The target is the thiamine biosynthesis protein ThiS from Bacillaceae.

Target sequence: MMIQLNGRKITVDNGITTVQKLLEAYQLDNRIVIVEKNKEIIDKSNYTDEQLQENDVVELVHFVGGG

Starting nanobody, numbered sequentially along the chain: QVQLQESGGGLVMTGGSLRLSCAVSGRTSDNGVDAWFRQAPGKEREFVSGMLIRARTTYSADSVKDRFTISRDKTKNTVYLQMNSLKPEDTAVYYCAAAKELRSLNLERESDYDYWGQGTQVTVSS

Predicted structure:
Amino acid sequence: MMIQLNGRKITVDNGITTVQKLLEAYQLDNRIVIVEKNKEIIDKSNYTDEQLQENDVVELVHFVGGG
Amino acid sequence: QVQLQESGGGLVMTGGSLRLSCAVSGRTSDNGVDAWFRQAPGKEREFVSGMLIRARTTYSADSVKDRFTISRDKTKNTVYLQMNSLKPEDTAVYYCAAAKELRSLNLERESDYDYWGQGTQVTVSS
Repeated sequence: MMIQLNGRKITVDNGITTVQKLLEAYQLDNRIVIVEKNKEIIDKSNYTDEQLQENDVVELVHFVGGG
Repeated sequence: QVQLQESGGGLVMTGGSLRLSCAVSGRTSDNGVDAWFRQAPGKEREFVSGMLIRARTTYSADSVKDRFTISRDKTKNTVYLQMNSLKPEDTAVYYCAAAKELRSLNLERESDYDYWGQGTQVTVSS
């Protein structure tokens, strides 16, 4: 499955079907992040239910350092 | 400790295919990234394709994404670059690289990679 992540087209493995699994793949599931999918902010309580689909546009904003 | 050795380079005609291999030894975790870079004569080294080792998520530069595919054989600890529809501009020394951990969402940054192979020459003739 191909999605756009932070402006770059990437291929995700077939098991990466939700926002939660995408964050786990990038080791961000334990970090403070803002997730936007197709211009909608996805609340953390919905990460496990929010499905990824072909050509979804996802933006991840995460804080590094003193933030 | 991590050592990388490329192989599979050579001379190929335009439109042809090659498969590069990168043997990886000494790896102790799967938290990192494997990638291919290339450097053409007179140019800076550039990113070609990369893979998150555990998640198997892949990313390729726009110039090659429809033609090159990165893959990995876990049992052989070998990373591959399948190069199809080769063009003269693909002529370069190809390097495999490895990062011990994912340091950013952008896999293209050379400075994030801890280990590098010595390179294998790919020459595409017209």

Nothing here is measured in a lab: every structure and every outcome is a model's prediction.

## Position 55

Problem: What does A55S do in the nanobody's CDR2?

Solution: The model finds this variant less likely to bind, so the starting design remains the template on which mutations are made. A55 rests against A25 in a target helix. Serine adds a hydroxyl to that small nonpolar contact, which may be costly, but the variant has no reliable pose to check.

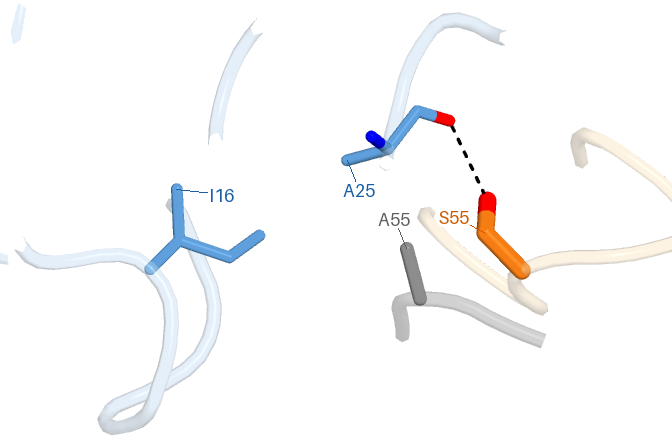
A55S beside target I16 and A25, with the old side chain gray, the new one orange and target residues blue. Each close-up shows one of several predicted models, with close polar atoms joined by dashes; only those that persist from model to model count as bonds in the text.

## Positions 59, 102 and 105

Problem: How does Y59E in CDR2 fare with L102E and L105F in CDR3?

Solution: Predicted binding becomes far less likely. In the template, Y59 lies against target R8 and I10, both leucines touch target Y26, and L105 also reaches target L60. Two new charges and a bulkier ring plausibly disrupt this packing, though the model cannot place the variant confidently and no single mutation can be blamed.

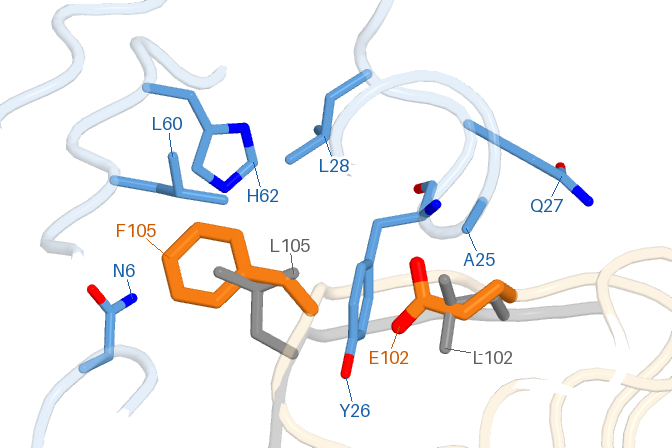
L105F and L102E with target N6, A25, Y26, Q27, L28, L60 and H62.

## Position 108

Problem: What follows from E108T in CDR3?

Solution: The variant is less likely to bind, by the model. E108 only grazes target R8, but threonine removes a negative charge near that arginine. Lost attraction is a reasonable guess, with no dependable pose to confirm it.

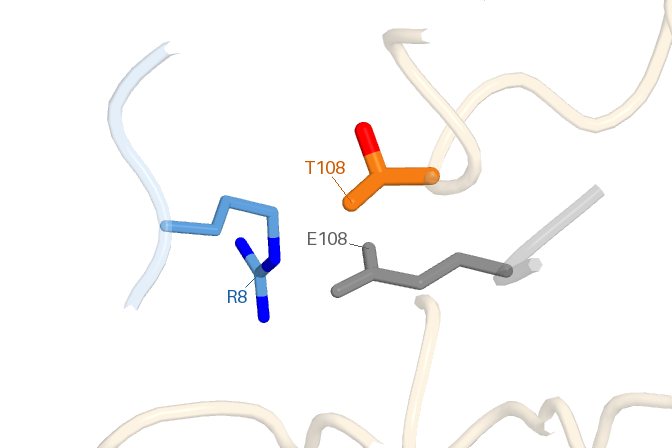
E108T beside target R8.

## Positions 57, 59 and 102

Problem: What happens with T57S, Y59R and L102N together?

Solution: The modelled chance of binding falls, and the pose is uncertain. T57 sits against target I10, V12 and Y26, and serine offers them one methyl group fewer. Y59R puts a positive charge near target R8, while L102N makes a partner of target Y26 polar. Any of these could contribute.

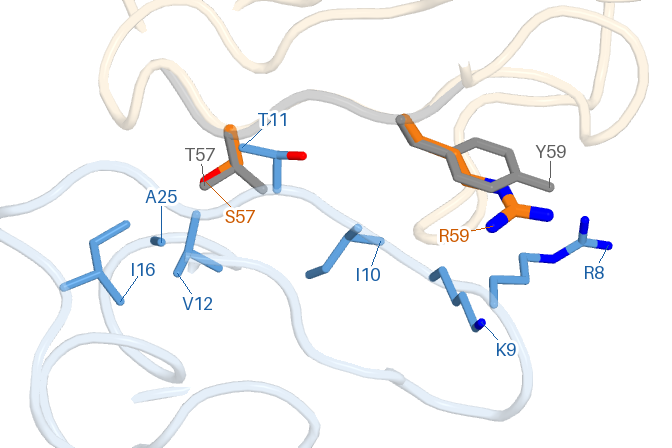
T57S and Y59R laid onto the template's pose, with target R8 to V12, I16 and A25.

## Position 58

Problem: How does the model respond to T58N in CDR2?

Solution: It rates the variant more likely to bind, and T58N enters the template. Both residues form a backbone-to-backbone hydrogen bond with T11 in a target strand, so the contacts do not explain the gain.

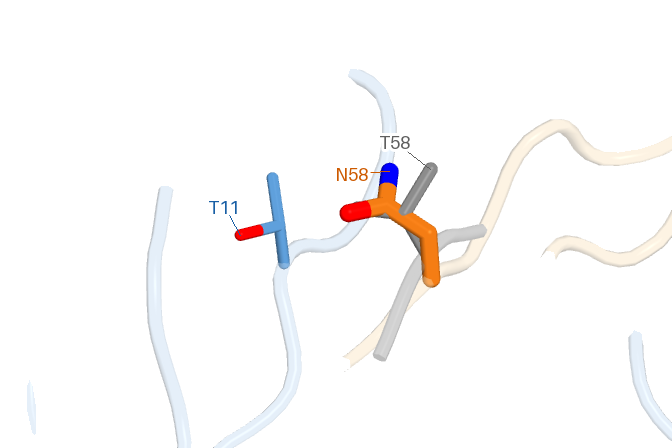
T58N beside target T11.

## Positions 55, 57 and 106

Problem: What comes of combining A55S and T57V with N106Y in CDR3?

Solution: Binding is predicted to be more likely, and all three join the template. Valine swaps threonine's hydroxyl for a methyl, keeping target I10 and Y26 and regaining V12, a contact the previous template lacks. That seems well suited to a hydrophobic patch. The larger Y106 touches target N6 as well as R8, and S55 still meets target A25. Since A55S alone is unfavorable in the starting design, its companions may be compensating for it.

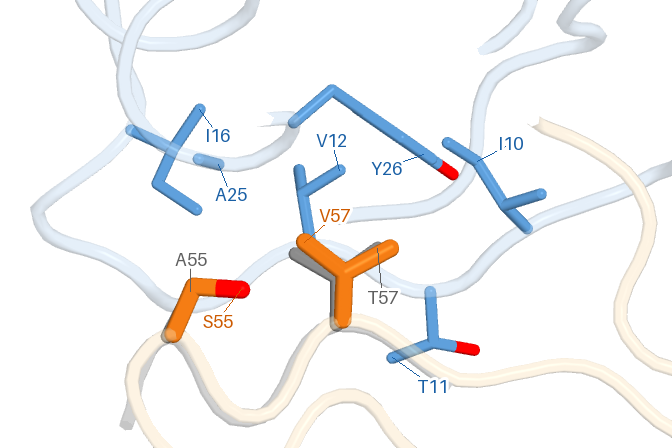
T57V and A55S with target I10, T11, V12, I16, A25 and Y26.

## Positions 58 and 106

Problem: What if N58T and Y106N restore two starting residues?

Solution: This variant comes out less likely to bind in the model. Position 58 keeps its backbone bond to target T11, while N106 holds target R8 but loses N6. S55 gains a hydrogen bond to the backbone of target A25, evidently too little to compensate. Losing the ring may matter, but that change is not isolated.

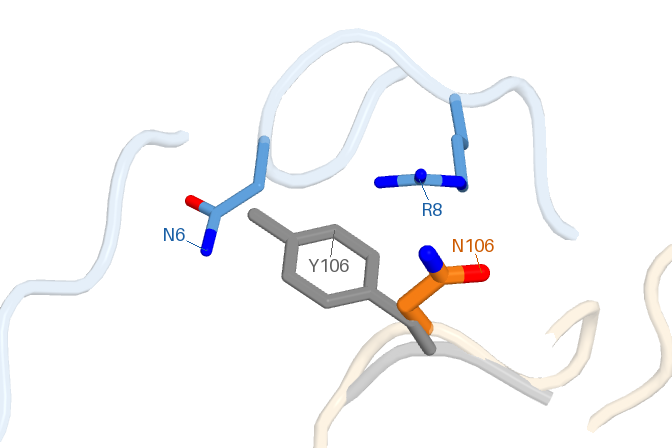
Y106N beside target N6 and R8.

## Position 52

Problem: What does L52Y do in CDR2?

Solution: It makes predicted binding much less likely. L52 leans on target Y26, and a larger, rigid tyrosine may not fit the same space. The model settles on no clear pose, so crowding remains an inference.

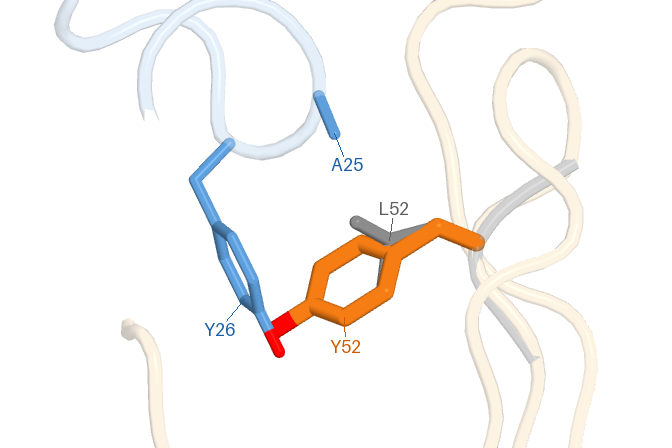
L52Y laid onto the template's pose, beside target A25 and Y26.

## Positions 53 and 58

Problem: How do I53V and N58T fare together in CDR2?

Solution: The pair is more likely to bind, by the model, and both enter the template. Neither residue at 53 touches the target steadily, and the backbone bond from 58 to target T11 persists. The contacts leave the gain unexplained. Given the earlier result for T58N, either V53 helps indirectly or the preference at 58 depends on its neighbors.

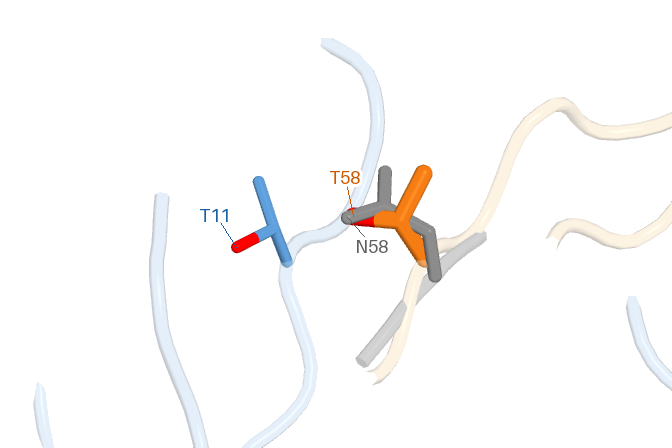
N58T beside target T11.

## Positions 101 and 103

Problem: What is the effect of E101Y with R103F in CDR3?

Solution: The model considers binding less likely. Two charged side chains become aromatic, with no steady target contact before or after. Framework residue K65 now lies near target K9, a possible source of repulsion, though its role is unclear.

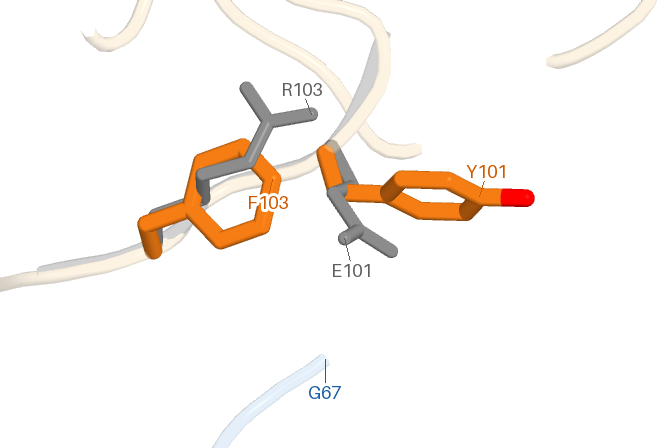
R103F and E101Y with target G67.

## Position 103

Problem: And R103F alone?

Solution: By itself, it leaves the design far less likely to bind in the model. Neither side chain holds a target contact, so the interface offers no explanation. Perhaps arginine supports the shape of CDR3, or suits solvent exposure better than phenylalanine.

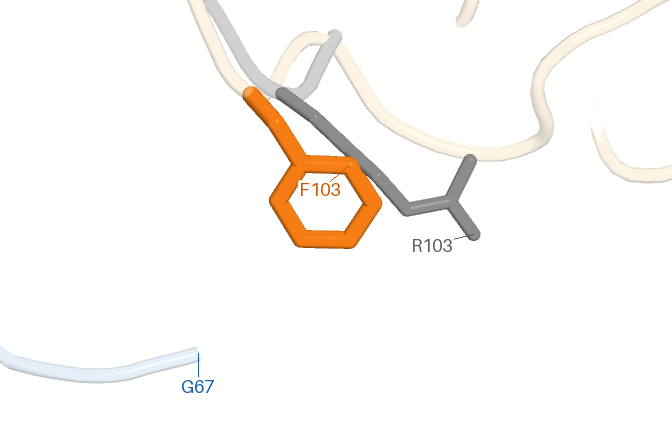
R103F with target G67.

## Position 57

Problem: What does V57M change?

Solution: The predicted likelihood of binding drops sharply. Valine touches target I10, V12 and Y26, whereas methionine meets A25 and Y26 in a shifted pose. Binder L52 and R54 pick up target Q27, but T58 loses its backbone bond to target T11, and Y59 leaves target R8 and I10. The longer side chain appears to push CDR2 off the target strand.

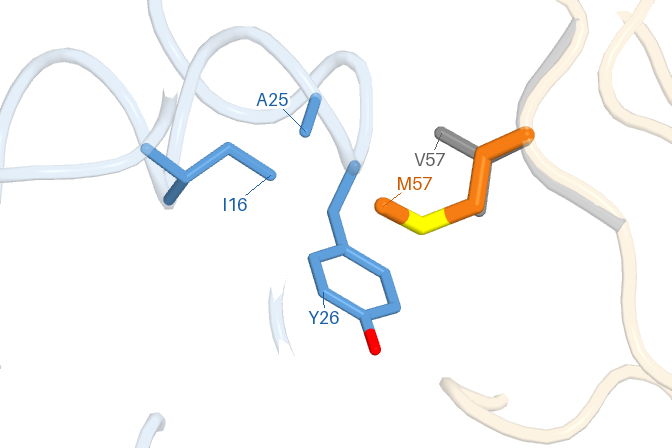
V57M with target I16, A25 and Y26, the old binder laid onto the new pose.

## Positions 101, 107 and 113

Problem: How does CDR3 take E101Y, L107Q and Y113F?

Solution: The model finds binding about as likely as before, and the template stays. None of these positions contacts the target steadily. Elsewhere, Y59 loses its packing against target R8 and I10, while hydrogen bonds appear from the S60 backbone to target R8 and from Y106 to the target backbone at L5 and R8. These changes may cancel out.

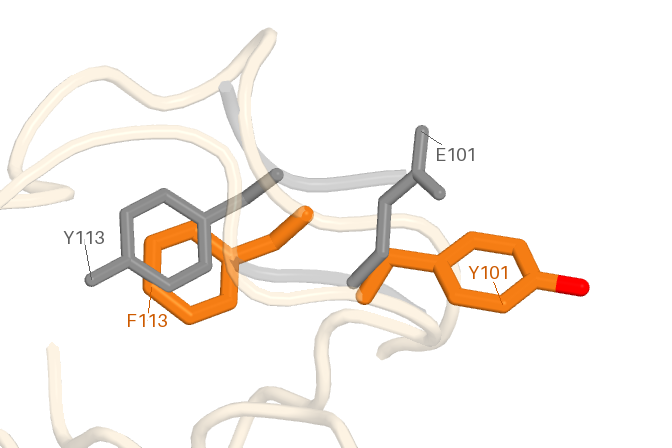
E101Y and Y113F, with no target residue close enough to draw.

## Position 105

Problem: What happens with L105P?

Solution: Binding becomes much less likely, according to the model. Leucine spans target Y26 and L60, while proline reaches only Y26, and binder K65 again approaches target K9. Both the shorter reach and proline's constraint on the loop backbone could be responsible.

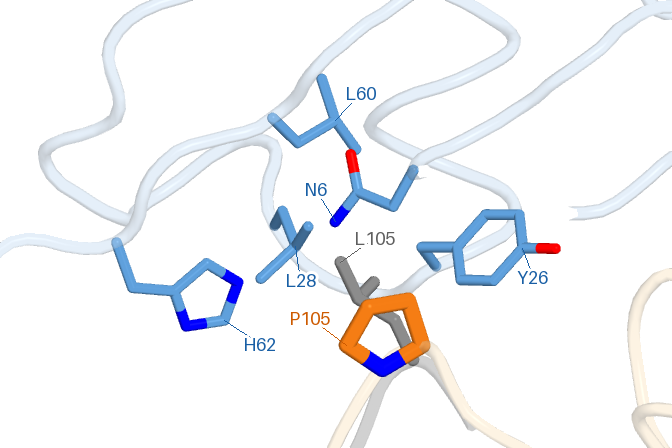
L105P with target N6, Y26, L28, L60 and H62.

## Positions 101, 103 and 113

Problem: What do E101Y, R103F and Y113F give together?

Solution: They give a variant the model deems far less likely to bind. F103 just brushes target G67, and the other two still lack steady contacts. That explains little, but every variant carrying R103F falls behind the template.

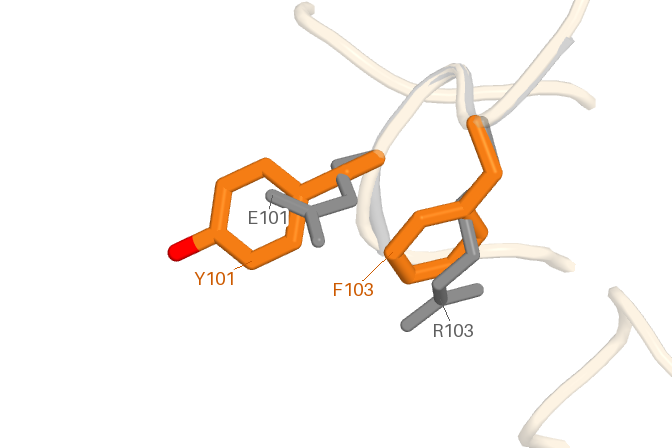
R103F and E101Y, with no target residue close enough to draw.

## Position 106

Problem: How does Y106R fare?

Solution: The computed chance of binding falls steeply. Tyrosine lies against target R8, whereas arginine puts a second positive charge beside it. Repulsion and lost packing probably outweigh a new hydrogen bond from binder Y59 to that same arginine.

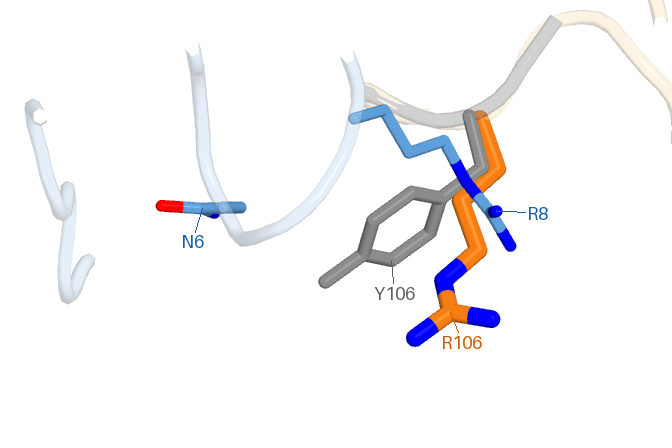
Y106R beside target N6 and R8.

## Positions 31, 101 and 102

Problem: What about N31T in CDR1 with E101Y and L102V?

Solution: The model calls this variant less likely to bind. T31 keeps the backbone hydrogen bond to target Q27, position 101 still has no steady contact, and V102 touches target Q27 as well as Y26. Binder K65 sits near target K9 once more. That like-charge pair or valine's different shape might matter, but the cause is unresolved.

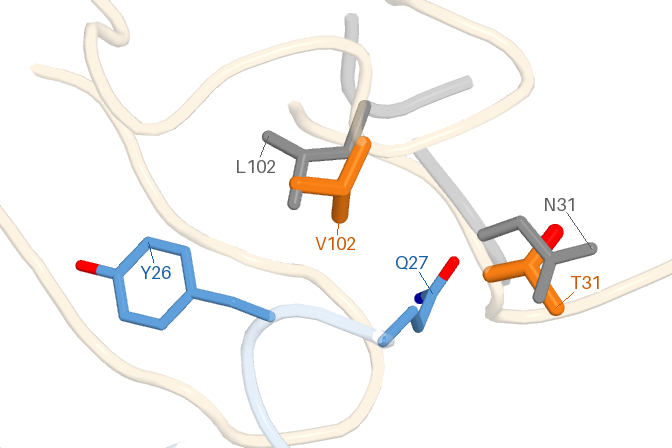
L102V and N31T with target Y26 and Q27.

## What ThiS wants from a binder

The best design carries I53V, A55S, T57V and N106Y, with position 58 back at threonine. By the model, it is far more likely to bind than the start, and its interface is confidently predicted.

Final sequence: QVQLQESGGGLVMTGGSLRLSCAVSGRTSDNGVDAWFRQAPGKEREFVSGMLVRSRVTYSADSVKDRFTISRDKTKNTVYLQMNSLKPEDTAVYYCAAAKELRSLYLERESDYDYWGQGTQVTVSS

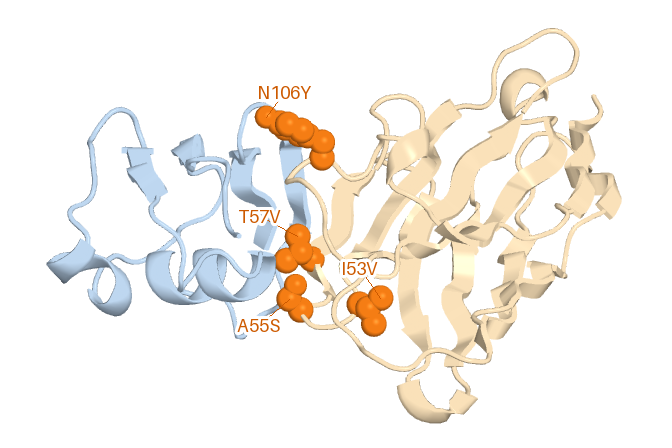
The final complex, with the target pale blue, the binder pale orange and side chains that differ from the start as orange spheres.

The predictions favor aliphatic side chains around target Y26: leucines at binder positions 52, 102 and 105, and a compact valine at 57 that also reaches target I10 and V12. Backbone hydrogen bonds join binder 58 to target T11 and binder 31 to target Q27, and both survive the substitutions tried at those positions. Binder S55 bonds to the backbone of target A25, though it shows no benefit alone.

Around target R8, the model prefers aromatic and acidic partners: Y59 and Y106 lie against it, and E108 forms a salt bridge with it.

The predictions argue against positive charge beside target R8, extra bulk at binder 52 or 57, and proline at 105. They also favor arginine over phenylalanine at binder 103, even though it makes no steady contact with the target.